# Nanobody variants against a MaoC-like protein

An isoleucine on a surface loop, just past the end of a strand, offered a hydrophobic foothold in an otherwise largely polar site on the target, a MaoC-like domain-containing protein from Colwelliaceae. The structures and outcomes described here all came from computation, and none was checked by experiment.

Target sequence: MSKRTFIGDCYSKTIILSKQDIEAGAKALGDTNPIHFDSDAAIKAGYPGIIASGAHTSGLCGGVLTQKFQDSGTFMGLDCSYRFHKAVAADDALTISWKTKRLEPKKSLQGYIAVFSGKMTNSQGELLISARMKVLLRDD

Starting nanobody: EVQLVESGGGLVQPGRSLTLSCAASGFTVGSFMVGWYRQAPGKQRELVAAIVKDRPHYADSVKGRFTISRDNAKNSIYLQMNSLRPEDTALYYCAAEDNKTLIRYWGQGTQVTVSS

This is the structural model for those sequences.
């Protein structure tokens, strides 16, 4: 059976968040900070306009790996971390990319422990979020 | 197998126009996210224009001057670049992203140089 990934394997998804998407994401997560809804509040806080909730954008990053590995095999999250470098603005093209960094057999769990390095970049190539995810990939 | 081949780059004077083409094979252009990126020396690769969920998007620096289009019958992607400026000088890449496998494919690039 072929492995579902290999060290150095890369995954990429480009998305765009409208202002409405940003507001909806913050509402869904219970993040009521005005910087996600009110441009004047965001400007007073030092941003050029409303910005996405960190919980929303980190969830979007993780969702890309779920999409990649949601086929017939087990994909079980064990550990994740995110660093927020710059705010995520509305109406920009955002690229979420992941790279497989480690892949270790784990016979007692009938699978592999995989570690991924991720990032979100804007259309100018600036790093917005850096991420790490550790998962169990089990064979079916 | 997915392949992307760019053409149409060259040396042009400021204020002139240029059309880049990207011939795709191994997939249908309508089933992927497709776009144009550029990289100037010493800079990071940046998105110029893309078609994401059938909607075009443009970098602020090119909005109103550049137009991305897709021709499904010819399986090709185009970038119309009008009112070119020296800061548009870069190696331009065609890219396609498979929505299922999340694999991104790149062309080899075509050089655009805007100089008097």
């Amino acid at each position: 059976m072929s492995k579902r990934t290999f060290i150095g394997d890369c995954y990429s998804k480009t998305i765009i968040l409208s202002k409405q998407d940003i507001e909806a994401g913050a509402k869904a997560l219970g993040d009521t900070n005005p910087i996600h809804f009110d441009s004047d509040a965001a400007i007073k806080a030092g941003y050029p306009g409303i910005i996405a909730s960190g919980a929303h954008t980190s969830g979007l990053c993780g969702g890309v790996l779920t999409q990649k590995f949601q086929d017939s095999g087990t994909f079980m999250g064990l550990d994740c971390s995110y660093r927020f470098h710059k705010a995520v603005a509305a109406d920009d093209a955002l690229t979420i990319s992941w790279k497989t960094k480690r892949l270790e057999p784990k016979k007692s769990l009938q699978g592999y422990i995989a570690v991924f390095s991720g990032k979100m970049t804007n259309s100018q190539g600036e790093l917005l979020i850096s991420a790490r995810m550790k998962v169990l990939l089990r064979d079916d | 197998e997915v392949q992307l081949v760019e053409s149409g780059g060259g040396l042009v004077q400021p204020g002139r126009s240029l059309t880049l083409s990207c011939a795709a094979s191994g997939f249908t252009v309508g089933s992927f996210m497709v776009g144009w990126y550029r990289q100037a020396p010493g800079k990071q690769r940046e998105l110029v224009a893309a078609i994401v969920k059938d909607r075009p998007h443009y970098a602020d620096s090119v909005k109103g001057r550049f137009t991305i289009s897709r021709d499904n019958a010819k399986n090709s992607i185009y970038l119309q670049m009008n009112s070119l400026r020296p800061e548009d000088t870069a190696l331009y890449y065609c890219a396609a992203e498979d929505n299922k496998t999340l694999i991104r494919y790149w062309g080899q690039g075509t050089q655009v140089t805007v100089s008097s």

Numbering runs sequentially along each chain and follows no antibody scheme. In the starting model, Val52 and His57 of the binder's CDR2 rested against that isoleucine, target Ile16. CDR3 met the target's Ser12 to Thr14 strand and the helical residues Val64, Gln67 and Lys68, while framework Leu47 made a backbone hydrogen bond with target Ser123. Each trial was built on and compared with the best sequence so far, called the working design.

1. S31N, in CDR1, was predicted to weaken binding greatly. The binder's Ser31 had no steady contact with the target, and the asparagine variant could not be placed on the site with confidence. The contacts did not explain the loss, and serine was retained.

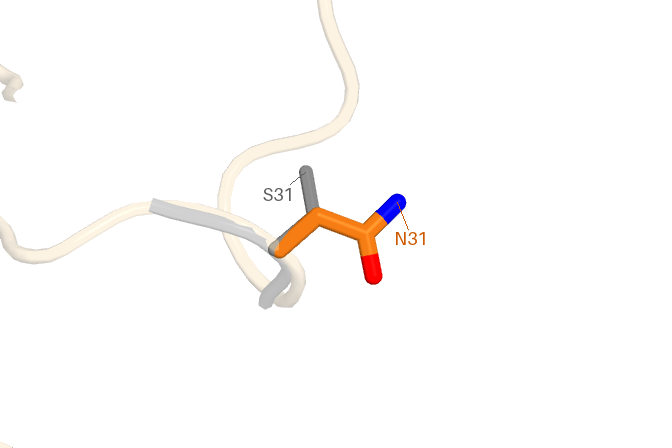
S31N in close-up, with the old side chain gray and the new one orange; target residues, blue when drawn, are too distant to appear. These views use one predicted model apiece and draw its polar contacts as dashes; the text counts only contacts that most of the models share.

2. H57K, in CDR2, gave a large predicted loss. The histidine ring had lain against target Ile16, whereas the lysine variant had no reliable bound arrangement. A flexible, positively charged chain was probably a poor substitute for a flat ring beside a hydrophobic residue, and the mutation was dropped.

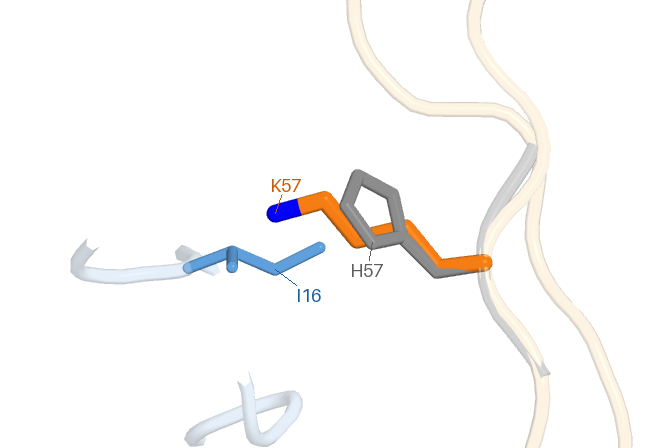
H57K beside target Ile16.

3. L102D, in CDR3, was expected to reduce affinity sharply. Leu102 had paired its backbone with that of target Ser12 and set its side chain against target Val64, Gln67 and Lys68. No convincing complex emerged with aspartate, which plausibly removed nonpolar surface and put a charge where shedding water would be costly. Leucine stayed.

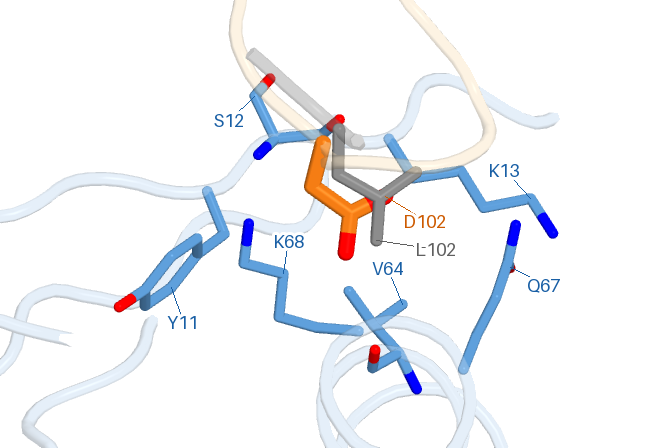
L102D among target Ser12, Val64, Gln67 and Lys68.

4. V52Y, in CDR2, was disfavored by the calculation. The compact valine had touched target Ile16, and with tyrosine the binder's placement became uncertain. The phenol ring may have needed more room than this part of the interface offered, so the working design kept valine.

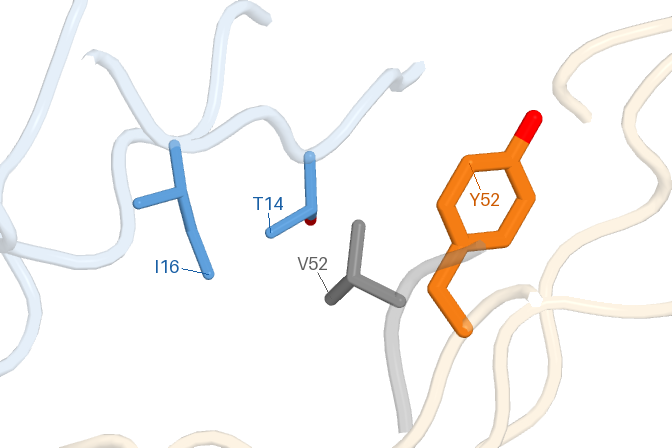
V52Y next to target Thr14 and Ile16.

5. V52F, at the same position, was computed to be strongly unfavorable. Valine's contact with target Ile16 gave way to a poorly defined complex, and the variant was set aside. Because phenylalanine lacks tyrosine's hydroxyl and also lost, the bulk or shape of the ring seemed the likelier problem for both.

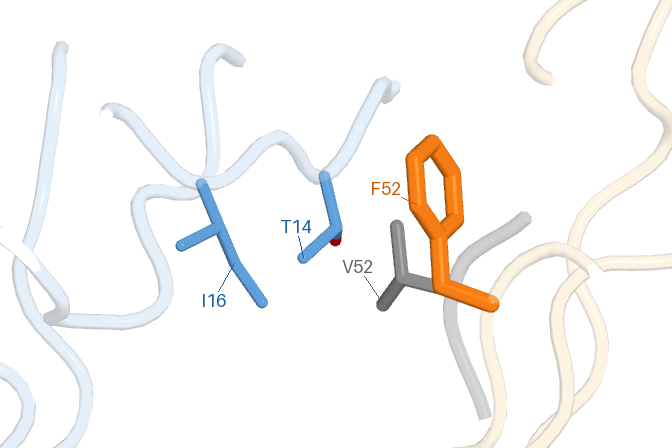
V52F with target Thr14 and Ile16.

6. H57E+R104L, spanning CDR2 and CDR3, was predicted to weaken binding substantially. His57 had leaned on target Ile16, and Arg104 had hydrogen-bonded to target Thr14. The double mutant could not be positioned reliably and was discarded. Trading a ring for an acid or removing a hydrogen-bond donor could each have been costly, but the trial did not separate them.

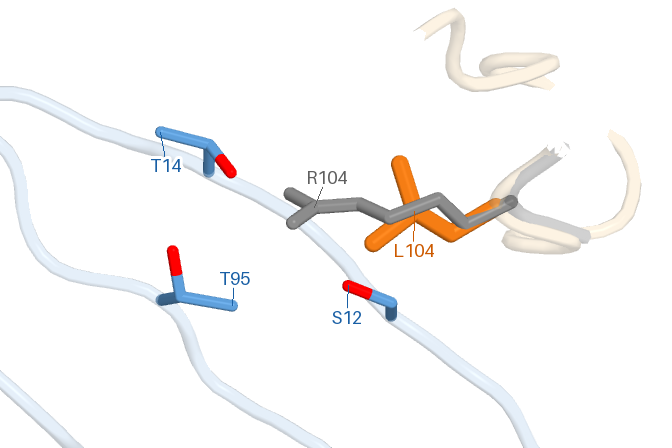
R104L near target Ser12, Thr14 and Thr95.

7. E97Q, in CDR3, brought a large predicted loss. Glu97 had hydrogen-bonded to target Ser12 and Thr14, including the Thr14 backbone, and lay against target Ser12 and Lys13. Glutamine has nearly the same shape, yet it left the binding mode unresolved. This suggested that the strand needed a charged carboxylate, with both oxygens able to accept hydrogen bonds. Glutamate was kept.

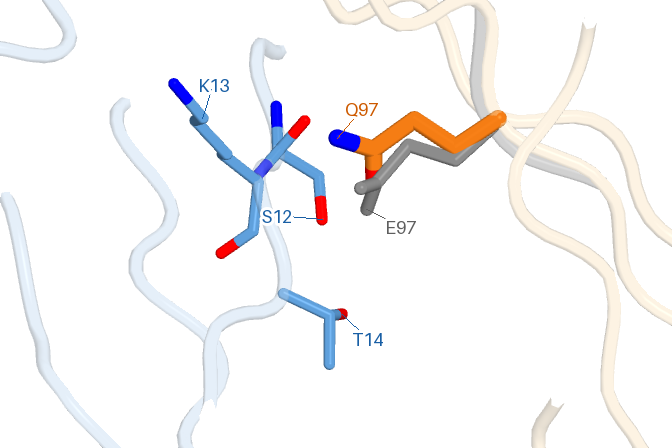
E97Q facing target Ser12, Lys13 and Thr14.

8. L102Y, in CDR3, was expected to reduce affinity. Leucine had linked the target's strand at Ser12 to its helical surface at Val64, Gln67 and Lys68, but no trustworthy contacts could be assigned to tyrosine. A broad, rigid ring probably fitted there less well than an aliphatic chain, and it was not adopted.

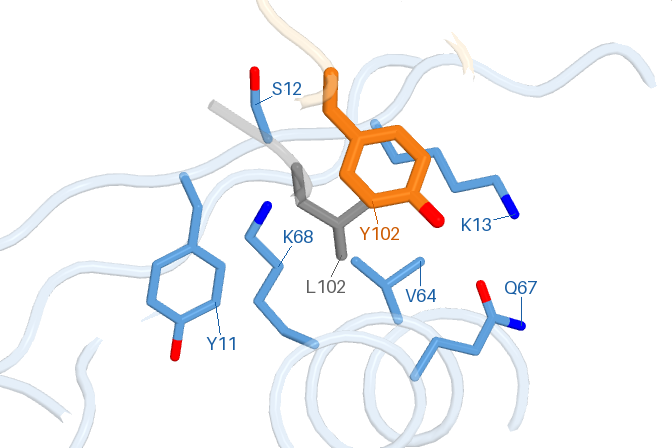
L102Y with target Tyr11, Ser12, Val64, Gln67 and Lys68.

9. V52Q, in CDR2, was heavily disfavored by the calculation. With glutamine replacing the valine that had met target Ile16, the model found no dependable fit. A longer, polar side chain presumably made a poor partner for the isoleucine's hydrocarbon surface. The starting sequence remained the working design.

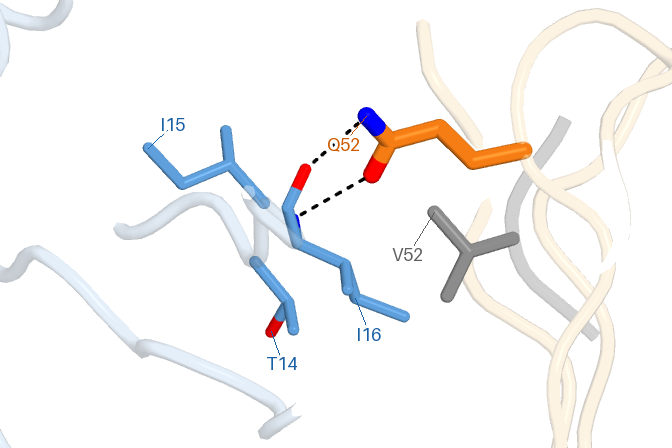
V52Q alongside target Thr14, Ile15 and Ile16.

10. P56I, in CDR2, was predicted to strengthen binding. Neither proline nor isoleucine touched the target steadily, but the binder shifted on the site. Its Arg55 gained a salt bridge with target Asp21, and its Leu102 reached target Tyr11. Proline restricts the backbone, so replacing it may have let the loop settle differently and helped indirectly. P56I entered the working design.

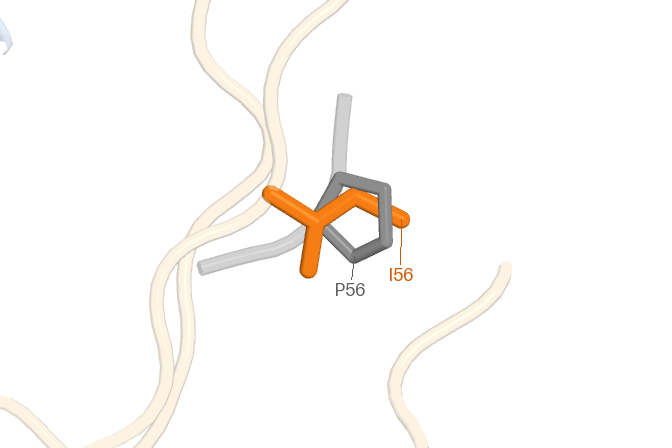
P56I, with no target residue near enough to be drawn.

11. H57Y, at the neighboring CDR2 position, produced a predicted gain. In the shifted complex, His57 had hydrogen-bonded to the backbone of target Asp91 and rested on target Asp92, Ala93 and Ser123. Tyrosine preserved that packing and hydrogen-bonded to Ser123 instead. A larger ring with a polar tip appeared to suit these target loops, and H57Y was carried forward with P56I.

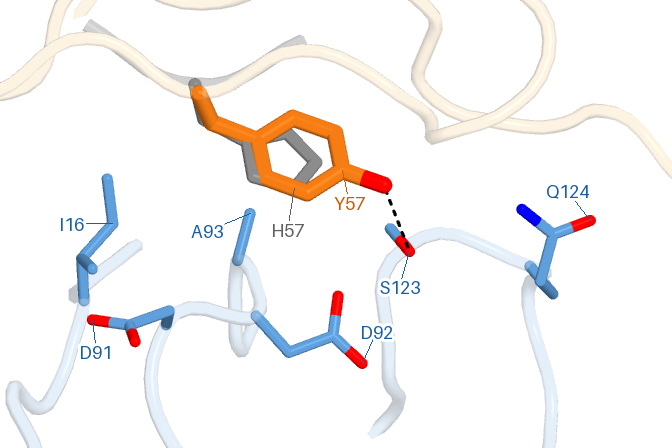
H57Y among target Asp91, Asp92, Ala93 and Ser123.

12. V52T+E97L, in CDR2 and CDR3, was computed to be highly unfavorable. By then Val52 nestled against target Thr14, Ile15 and Ile16, while Glu97 still hydrogen-bonded to target Ser12 and Thr14. The variant had no well-defined complex and was rejected. Leucine's side chain could not supply those bonds, and threonine added polarity to a packed position, so either or both may have been responsible.

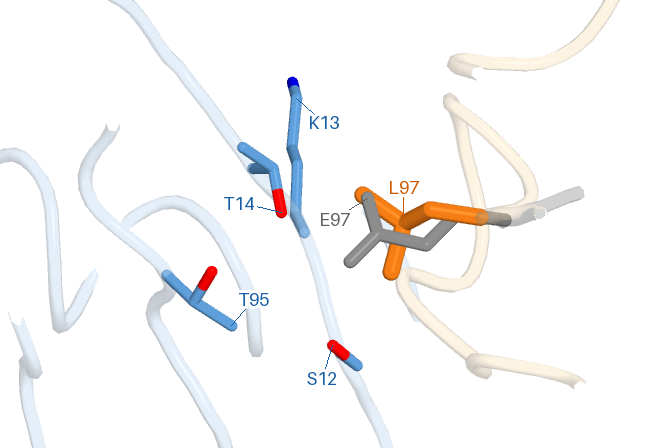
E97L near target Ser12, Lys13, Thr14 and Thr95.

13. V52K, in CDR2, was expected to reduce affinity severely. Valine had fitted against target Thr14, Ile15 and Ile16, but the lysine variant could not be seated with any certainty. Its length and charge were both likely liabilities, consistent with the losses for the other large side chains tried here. Valine again stayed.

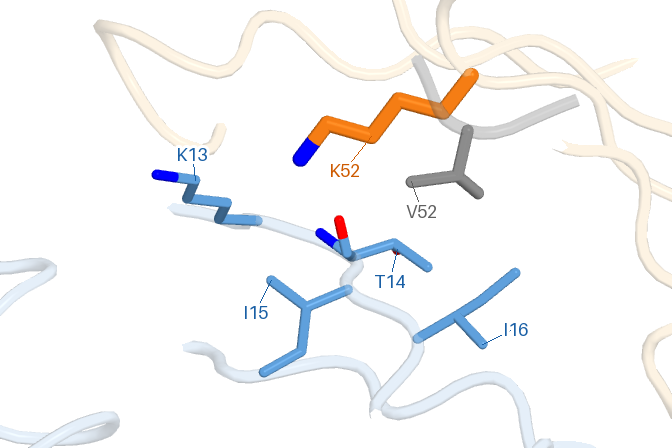
V52K beside target Lys13, Thr14, Ile15 and Ile16.

14. E97Y+N99H, both in CDR3, led to a large predicted loss. Glu97 had held the target's Ser12 and Thr14, and the backbone of Asn99 had hydrogen-bonded to target Gln67. No credible bound structure was found, and neither mutation was kept. Given E97Q, removal of the carboxylate was a plausible cause, although the histidine's share remained unknown.

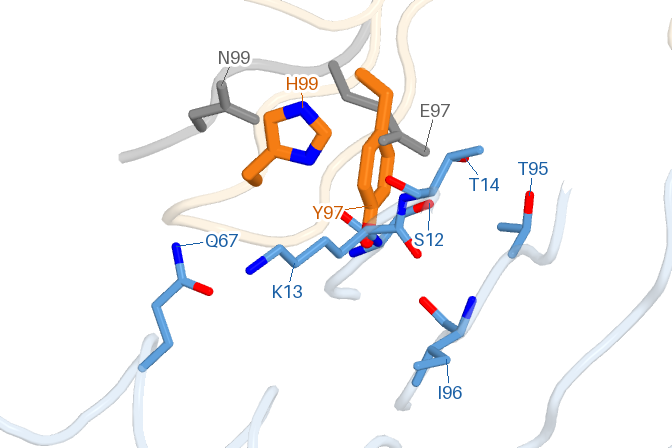
E97Y+N99H with target Ser12, Lys13, Thr14 and Gln67.

15. F32R+L102M, in CDR1 and CDR3, was favored by the calculation. Phe32 had made no lasting contact, whereas arginine lay against target Lys13 despite their like charges. Met102 kept leucine's backbone bond with target Ser12 and its packing against target Tyr11, Gln67 and Lys68. It also reached target Val64, which leucine no longer touched, although the bond from binder Asn99 to target Gln67 disappeared. Added packing may have outweighed the costs, but neither mutation could be credited alone. Both joined the working design.

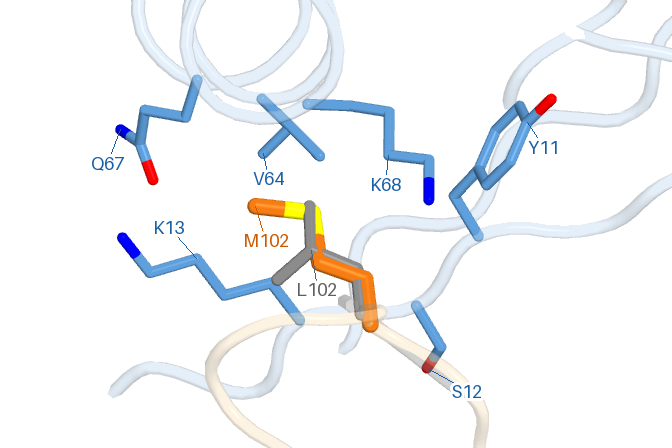
L102M among target Tyr11, Ser12, Val64, Gln67 and Lys68.

16. R55D, in CDR2, was predicted to weaken binding greatly. Arg55 had lain along target Ile16, hydrogen-bonded to its backbone and formed the salt bridge with target Asp21. With aspartate, the binder's orientation was uncertain. The short acid probably forfeited these interactions and may have repelled Asp21, so arginine was retained.

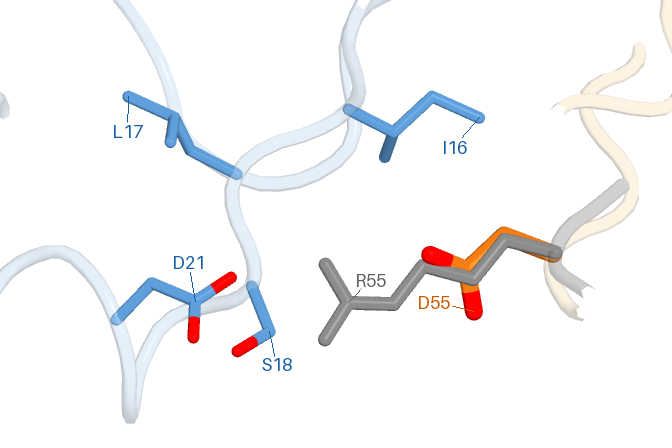
R55D near target Ile16, Leu17, Ser18 and Asp21.

17. M102N, in CDR3, was strongly disfavored by the calculation. Methionine had spanned target Tyr11, Val64, Gln67 and Lys68 while its backbone paired with target Ser12. The asparagine variant yielded no reliable complex and was dropped. Like aspartate earlier, it seemed too short and polar for this surface, even without a charge.

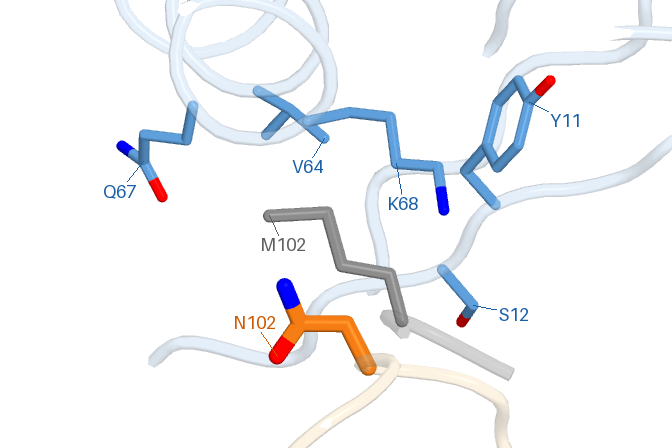
M102N with target Tyr11, Ser12, Val64, Gln67 and Lys68.

The best design of the series carried F32R+P56I+H57Y+L102M. It showed a large predicted gain over the start, and its interface was modelled with confidence.

Final nanobody: EVQLVESGGGLVQPGRSLTLSCAASGFTVGSRMVGWYRQAPGKQRELVAAIVKDRIYYADSVKGRFTISRDNAKNSIYLQMNSLRPEDTALYYCAAEDNKTMIRYWGQGTQVTVSS

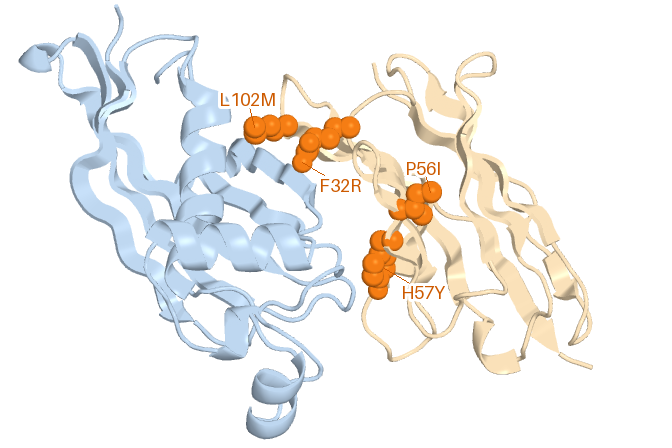
The whole final complex, with the target pale blue, the binder pale orange and the side chains that differ from the start as orange spheres.

Taken together, the predictions favored a binder that hydrogen-bonded to the target's strand and packed on either side of it. In CDR3, that meant glutamate at position 97 for target Ser12 and Thr14, with binder Arg104 also bonding to Thr14. Position 102 did best with a nonpolar, nonaromatic chain against target Tyr11, Val64, Gln67 and Lys68: leucine, or methionine in the company of Arg32.

In CDR2, the calculations preferred a compact valine at 52 against target Thr14 to Ile16, and arginine at 55 for target Asp21 and the Ile16 backbone. They favored isoleucine over proline at 56, despite the lack of steady contact, and tyrosine at 57 against target Asp92, Ala93 and Ser123. The binder's Met33, Glu46, Leu47 and Thr101 completed the interface at target Thr14, Gln124, Ser123 and Lys68, respectively, but were never varied.

The predictions argued against aromatic or long polar side chains at binder position 52, an acid at 55, lysine at 57 and asparagine at 31. They also disfavored short polar residues or tyrosine at 102, and every variant that gave up the carboxylate at 97, even for the closely similar glutamine.